Designing an antibody Fv against the sulfur carrier protein ThiS

A glutamine at the end of a helix marked the site on bacterial ThiS, offering both backbone hydrogen bonds and a packing surface to an antibody Fv. All structures and binding effects described here were predicted by computation, not measured.

Target sequence: MRVKINDTETVFTGETLFELIKSQGLANRTGLAVAVNEIVISRAEWQFHALKEGDEILIIVPAQGG

Starting Fv: VH: QVQLLQGGAGLLKPSETLSLTCAVYGGSISDYYWSWIRQPPGKGLEWIGEISSRGNTKYNPSLESRISISVDTSKNQVFLRVRFVTAADTAVYFCSGNGILEDDDELLEIWGQGTMVTVSS VL: DIVMTQSPLSLPVTPGEPASISCRSSQSVQSLFGPNLLVWYLQKPGQAPHLLIYLASNRASGVPGRFSGSGSGTDFTLKISRVEVEDVGVYYCMQSLKSPKTFGQGTKLEIK

Co-folded model of the target and the binder:
């Protein structure tokens, strides 16, 4: 399916929000804020949130000092 | 500590169905996504496929028409089936779990001991 | 499929000496956000593989500090600063950015 991740069009072959986040190397990163179509999805819900064609995903990654 | 114990058939004839079981102890099957990996004798590793905690599967395209991966949450078990086996399916088969929780330690990767499967010629 | 190519395939070493294993991918394994989806495993004789390094450079829990991973994009290296006898086995790199997940051919580390 085609989705937007931080305004970048991406072809995604999984099903859930957790799979998308893991596909980006972020599964074990703390402090992420994630929204789908402007609705914040908590980490506990990522594995249950099915994505669909055209979804707009916003991922906010904490700043790193170095 | 979560541990994996593998069971299933060791010797098969061509065209039979391979059925393997991976039993999960000390943890919940729903806290992981599960993979099957195989290794022909003396050779490298091949990813077979995986199943998410919700039961969604991805398979290696080279095997997709012949395999199924499933879970039984009531038995805390993961399964692999490979239909129409040939000698080329002779390998050690491993199950593996990857944690899906938010902690670095909760992303632990765990492996079963492996099951040797031999398909006669 | 992303092809993972390791070198060398056979690595005889003397205990106490350093070792270095190369892994190259046919396509970048770097995610949109920067992390490289590159894993290193060690398979000791008669055992299942176990995780050494994830995201190219992070040591897994319990892995000795003599192991280090580096690289980005398509070129990756596993280093052992001082080889010990218990390090014998086959080392595999694996990419998990794209399906199917794919392994390198393996590097057999032996004591000479």
């Amino acid at each position: 399916m085609r989705v937007k991740i931080n305004d970048t069009e991406t072809v995604f072959t999984g099903e859930t929000l957790f799979e998308l986040i893991k596909s980006q190397g972020l599964a074990n990163r703390t402090g992420l804020a994630v929204a789908v179509n402007e609705i914040v999805i908590s980490r506990a819900e990522w594995q249950f949130h099915a994505l669909k064609e055209g979804d707009e995903i916003l991922i906010i990654v904490p700043a790193q000092g170095g | 500590q979560v541990q994996l114990l593998q069971g299933g058939a060791g010797l098969l004839k061509p065209s039979e169905t391979l059925s393997l079981t991976c039993a999960v102890y000390g943890g919940s099957i729903s806290d992981y996504y599960w993979s099957w990996i195989r290794q022909p004798p003396g050779k490298g590793l091949e990813w077979i496929g995986e199943i998410s905690s919700r039961g969604n599967t991805k398979y290696n395209p080279s095997l997709e028409s012949r395999i199924s991966i499933s879970v039984d949450t009531s038995k805390n078990q993961v399964f692999l089936r490979v239909r129409f086996v040939t000698a080329a399916d002779t390998a050690v088969y491993f199950c593996s779990g990857n944690g899906i929780l938010e902690d670095d330690d909760e992303l632990l990767e765990i492996w079963g001991q492996g099951t040797m499967v031999t398909v006669s010629s | 499929d992303i092809v993972m190519t390791q070198s060398p395939l056979s690595l005889p070493v003397t205990p106490g000496e350093p070792a270095s294993i190369s892994c190259r991918s046919s396509q970048s394994v770097q995610s949109l956000f920067g992390p490289n989806l590159l894993v290193w495993y060690l398979q000791k004789p008669g055992q299942a593989p176990h995780l050494l390094i994830y995201l190219a450079s992070n040591r897994a829990s319990g892995v000795p500090g003599r192991f280090s991973g580096s690289g980005s994009g398509t070129d990756f290296t596993l280093k052992i600063s001082r080889v010990e006898v218990e390090d014998v086995g086959v080392y595999y790199c694996m990419q998990s950015l794209k399906s199917p997940k794919t392994f390198g051919q393996g590097t057999k580390l032996e004591i000479k």

Binder residues are labelled heavy or light, and unlabelled residues belong to the target. Numbering is sequential along each chain.

Initially, light Ser31 and light Leu32 hydrogen-bonded to that glutamine, Gln24, while light Phe33 lay against Ile5, Asn6, Gln24, Leu26 and Ile59. The heavy chain reached Glu15, Phe18, Lys22, Ala27, Asn28, Arg43 and Phe48. Each variant was built on the running best, beginning with this design.

In the heavy N98I/L107F plus light S31A variant, predicted recognition of the target was poorer. No reliable pose emerged. Alanine lacked the hydroxyl with which light Ser31 had bonded to the Gln24 backbone, a plausible cost, although enlarging heavy Leu107 beside Ala27 and Asn28 may also have mattered.

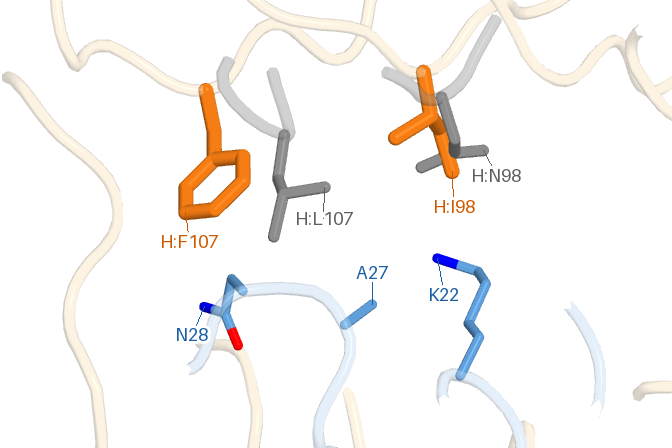
Heavy L107F/N98I is overlaid on the earlier pose near Lys22, Ala27 and Asn28, with old side chains gray, new ones orange and target residues blue. These views use one predicted model apiece and draw its polar contacts as dashes; the text counts only contacts that most of the models share.

With heavy D104L and light F33L/L37D in place, modelled binding was weaker than for the running best. The complex was uncertain, but leucine probably covered less of the patch around Ile5 and Ile59, and aspartate put a charge where light Leu37 had rested against Gly25.

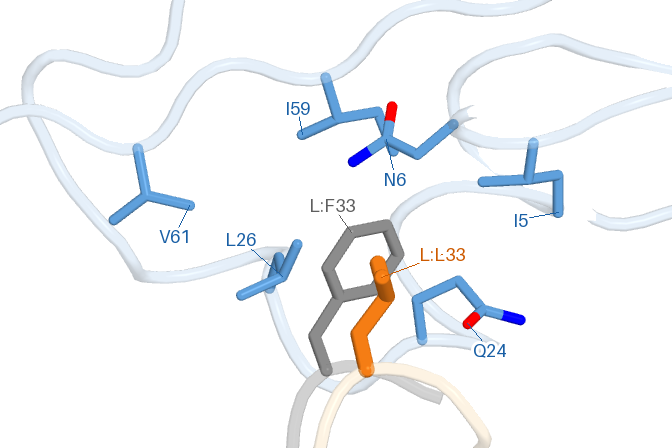
Light F33L is shown with Ile5, Leu26 and Ile59.

Heavy I100R with light L32F/L37Y/L97G was predicted to render the binder less potent. It could not be placed reliably. Heavy Ile100 had met Phe18, light Leu32 Ile5, and light Leu37 Gly25, so charge or added bulk may have disturbed these nonpolar contacts.

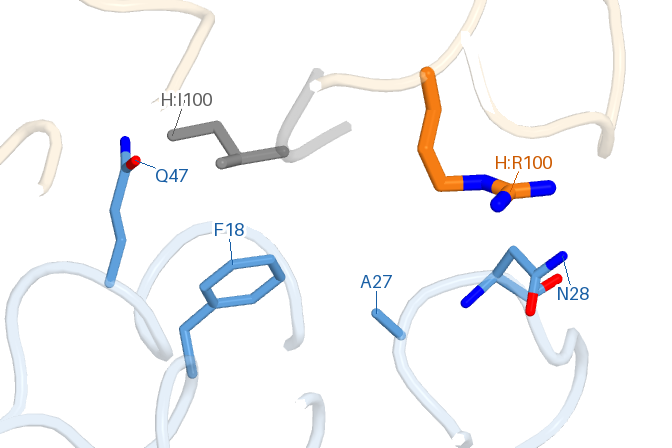
Heavy I100R is overlaid on the earlier pose near Phe18, Ala27 and Asn28.

For the heavy N56H plus light P35N/L97F variant, computed affinity rose, making it the running best. Light Pro35 had simply rested on Gly25, whereas asparagine also hydrogen-bonded to the Gln24 and Gly25 backbone, a likely benefit of its amide. Heavy His56 traded a hydrogen bond to Glu15 for packing across Gly14 and Glu15. Light residue 97 still only grazed Ser23.

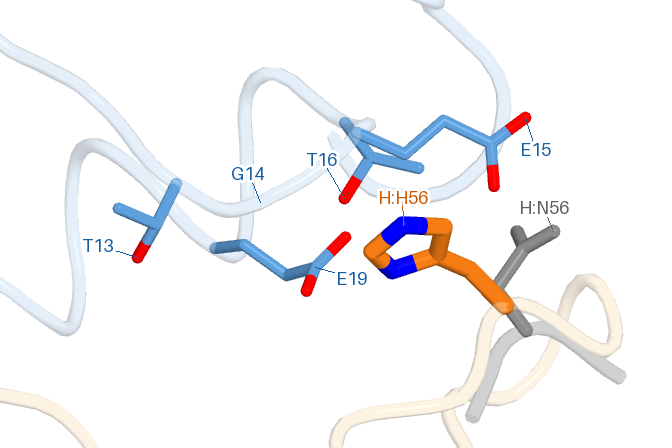
Heavy N56H is shown with Gly14 and Glu15.

The affinity of the heavy E106D/E109R plus light N35D/L37F variant was estimated to be far lower than that of the running best. No dependable pose was found. Unlike asparagine, a charged aspartate cannot donate hydrogen bonds to backbone carbonyls, which suggested a loss at light position 35. The heavy glutamates had made little contact.

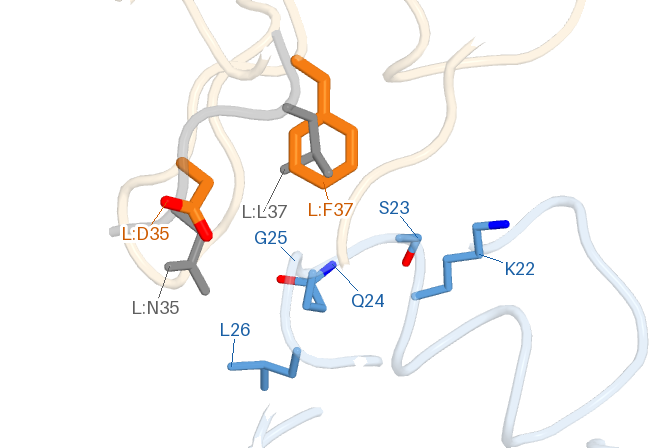
Light L37F/N35D is shown with Gln24 and Gly25.

In the heavy H56N plus light N35F/F97L variant, predicted recognition was poorer. Two changes restored starting residues, and heavy Asn56 recovered its bond to Glu15. Light Phe35 reached Leu26 and Arg29 but gave up the backbone hydrogen bonds, apparently a poor exchange.

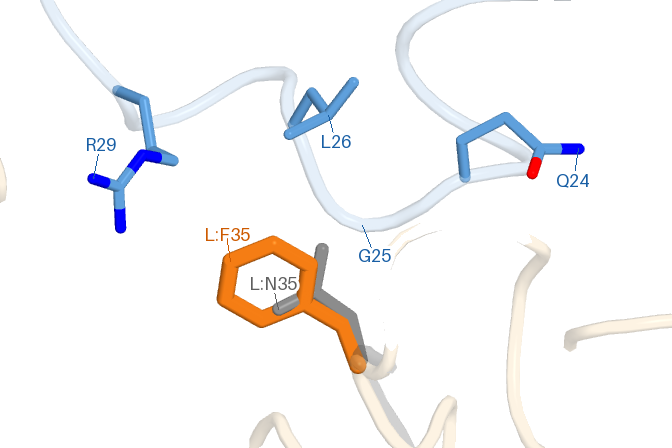
Light N35F is shown with Gln24, Gly25, Leu26 and Arg29.

With heavy Y32F/N98D and light Y54M in place, modelled binding was stronger, and these changes were carried forward. Heavy Asn98 had only brushed Lys22, but aspartate formed a salt bridge with it. This charge pairing was the likeliest contributor, since neither of the other new residues touched the target steadily.

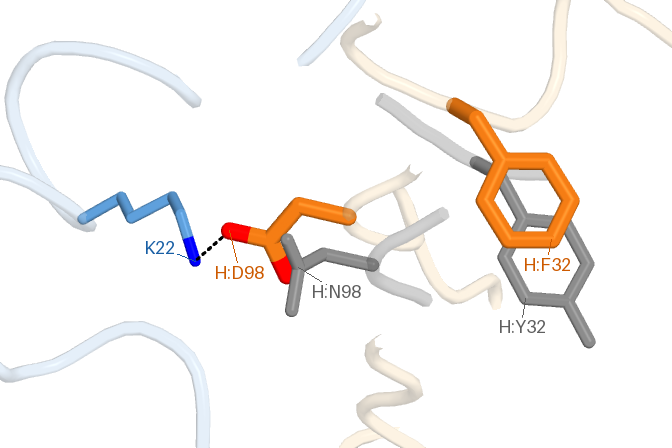
Heavy N98D/Y32F is shown with Lys22.

Heavy Y33F/D105L with light M54Y/S99D was predicted to make the binder more potent, and became the running best. Heavy Asp105 had lacked a steady partner, whereas leucine lay against Asn28, Thr30 and Arg43, presumably using the nonpolar parts of these polar residues. Heavy Phe33 lost the tyrosine's bond to Thr16 but contacted Phe18, Glu19 and Lys22. Restored light Tyr54 hydrogen-bonded to Asn28, and light Asp99 grazed Thr13. The contributions could not be separated.

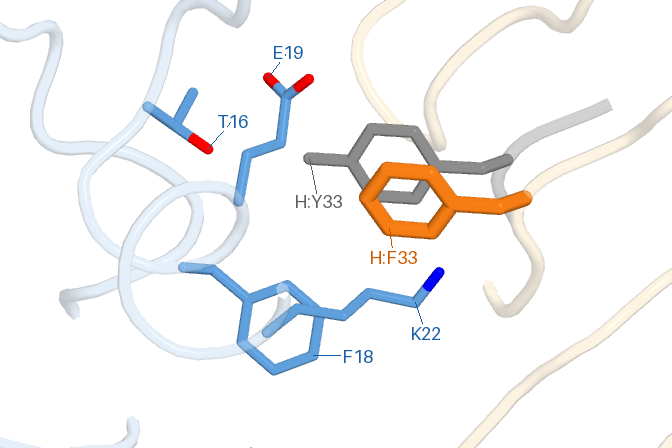
Heavy Y33F is shown with Thr16, Phe18, Glu19 and Lys22.

For the heavy F33L plus light S31W/L32P/D99N variant, computed affinity fell sharply. Its pose was unresolved. Proline, lacking a backbone NH, may have broken the bond between light Leu32 and Gln24, while tryptophan replaced a small hydrogen-bonding serine. The aromatic ring against Phe18 was also gone.

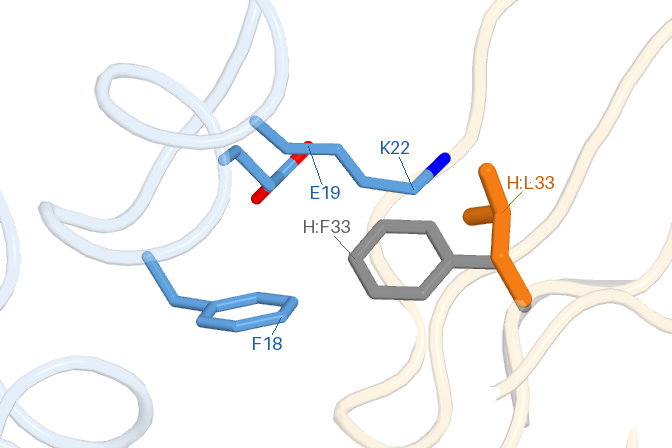
Heavy F33L is overlaid on the earlier pose near Phe18, Glu19 and Lys22.

The affinity of the heavy H56K plus light S31N/F33Y variant was estimated to be far lower. Without a trustworthy pose, the causes remained tentative. Tyrosine may have pushed a hydroxyl into the patch of Ile5, Leu26, Ile59 and Val61, and asparagine may have fitted poorly against Gln24.

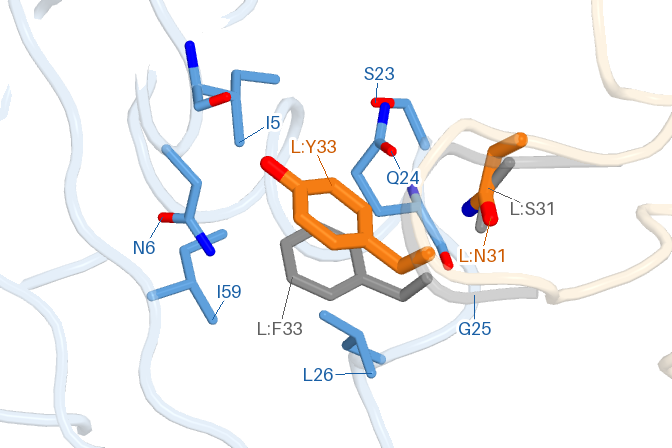
Light F33Y/S31N is overlaid on the earlier pose near Ile5, Gln24 and Ile59.

In the heavy F33V/H56R plus light Y54F variant, predicted recognition was much poorer. Valine scarcely reached Glu19, where heavy Phe33 had spanned Phe18, Glu19 and Lys22, and light Phe54 lacked the hydroxyl that had bonded to Asn28. New hydrogen bonds to Glu15 from heavy Arg56 and heavy Ser52 apparently did not compensate.

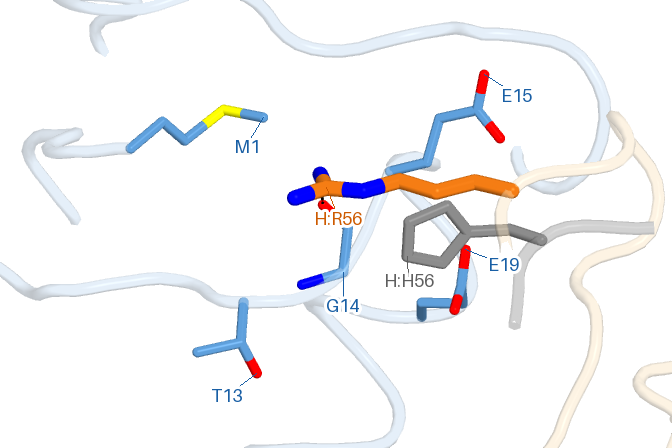
Heavy H56R is shown with Gly14 and Glu15.

With heavy I100V/L105G and light K98Q/K101P in place, modelled binding was weaker. Glycine, having no side chain, surrendered most of the packing of heavy Leu105, a probable cost. Heavy Val100 met Phe18 instead of Ala27 and Asn28, and neither light position made steady contact.

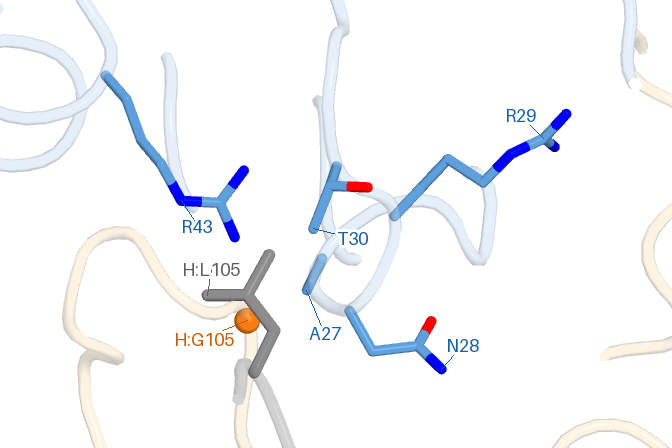
Heavy L105G is shown with Asn28, Thr30 and Arg43.

Heavy S53P/L101N with light K101Y was predicted to render the binder more potent, and was carried forward. None of the new residues touched the target steadily, so their own contacts did not explain the gain. Elsewhere, heavy Glu102 regained its salt bridge with Arg43 and heavy Leu107 its contact with Asn28, perhaps through altered loop shape.

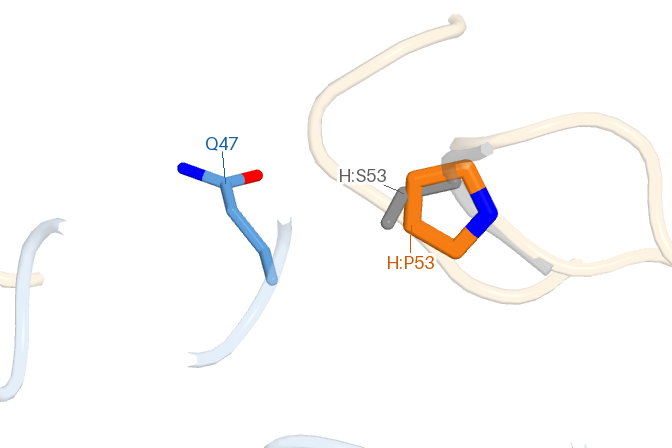
Heavy S53P is shown with Gln47.

For the heavy F33Y plus light S31D/F33M variant, computed affinity fell steeply. No convincing complex formed. Earlier designs had accommodated heavy Tyr33, so suspicion rested more on the charge introduced beside the Gln24 backbone and the loss of the light Phe33 ring.

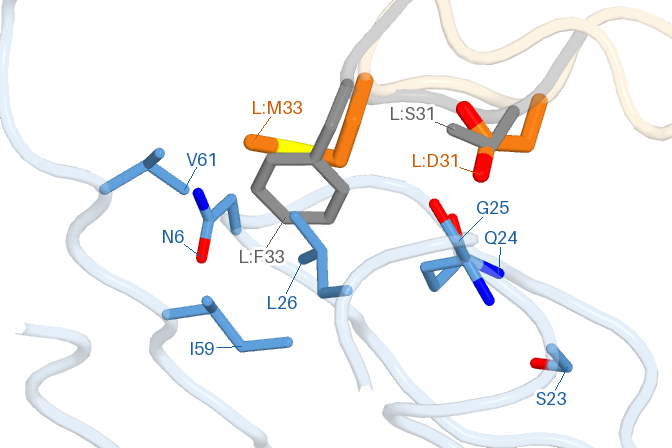
Light F33M/S31D is overlaid on the earlier pose near Gln24, Leu26 and Ile59.

The affinity of the heavy S52D/R54K plus light L55F variant was estimated to be far lower. Its placement was uncertain. Heavy Ser52 had lain near Glu19, which could repel an aspartate, and lysine may not have reproduced the salt bridge between heavy Arg54 and Glu15.

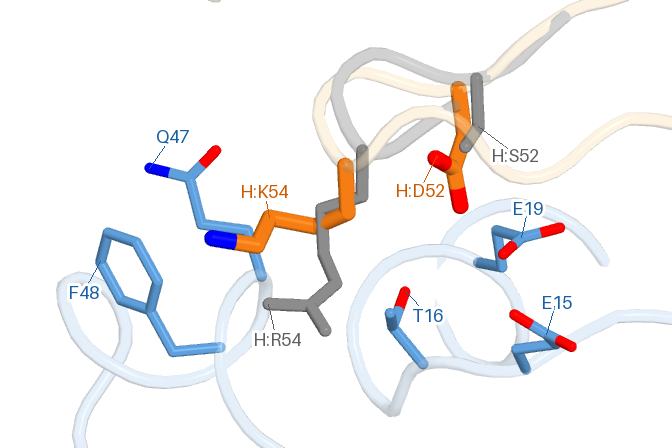
Heavy R54K/S52D is shown with Glu15 and Glu19.

In the heavy L105W plus light F33L/D99R variant, predicted recognition was much poorer. Light Leu33 kept Ile5, Gln24 and Ile59 and added a backbone hydrogen bond, but lost Asn6, Leu26 and Val61. Heavy Trp105, despite its size, retained only Asn28, and light Arg99 lost the hydrogen bond that aspartate had by then formed with Thr13. Each loss may have contributed.

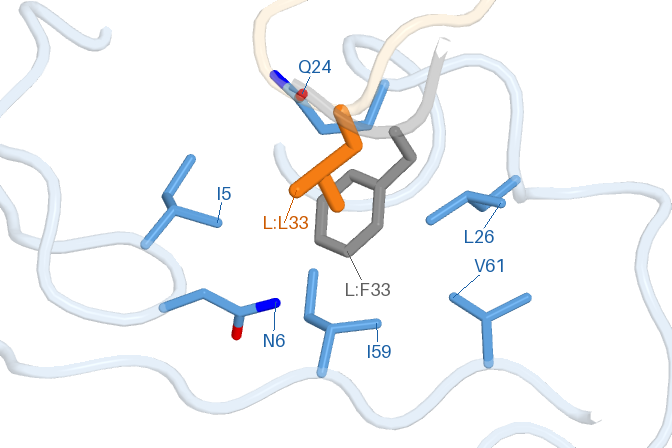
Light F33L is shown with Ile5, Asn6, Leu26, Ile59 and Val61.

The best design overall carried heavy Y32F/Y33F/S53P/N56H/N98D/L101N/D105L and light P35N/L97F/S99D/K101Y. It was predicted to bind far better than the start, with a confidently modelled interface.

Final Fv: VH: QVQLLQGGAGLLKPSETLSLTCAVYGGSISDFFWSWIRQPPGKGLEWIGEISPRGHTKYNPSLESRISISVDTSKNQVFLRVRFVTAADTAVYFCSGDGINEDDLELLEIWGQGTMVTVSS VL: DIVMTQSPLSLPVTPGEPASISCRSSQSVQSLFGNNLLVWYLQKPGQAPHLLIYLASNRASGVPGRFSGSGSGTDFTLKISRVEVEDVGVYYCMQSFKDPYTFGQGTKLEIK

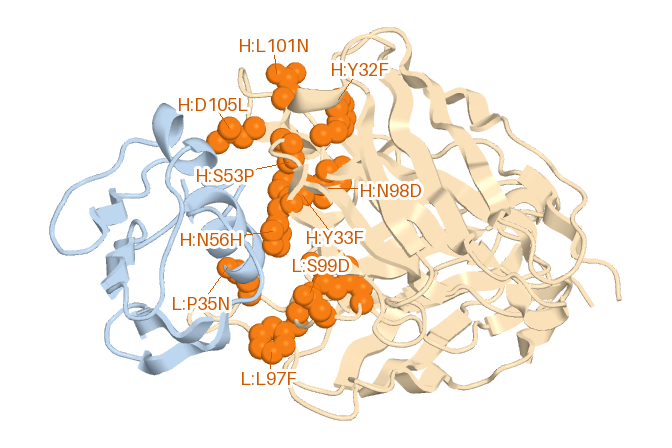
The final complex is shown with the target pale blue, the binder pale orange and side chains differing from the start as orange spheres.

On the light chain, the predictions favored phenylalanine at 33 over the hydrophobic patch of Ile5, Leu26, Ile59 and Val61, with leucine beside it at 32. They also favored compact, neutral hydrogen-bonding groups, serine at 31 and asparagine at 35, against the Gln24 and Gly25 backbone.

On the heavy chain, they favored an aromatic ring at 33 against the helix bearing Phe18, and aliphatic side chains at 100, 105 and 107 around Asn28. Complementary charges completed the interface, pairing heavy Asp98 with Lys22, heavy Glu102 with Arg43, and heavy Arg54 with Glu15.

The predictions argued against replacing light residues 31 to 33 or light Leu37, shrinking heavy residues 33 or 105, and adding an acid beside Glu19 or the Gln24 backbone. Because every variant combined several changes, these preferences for single positions remained inferences.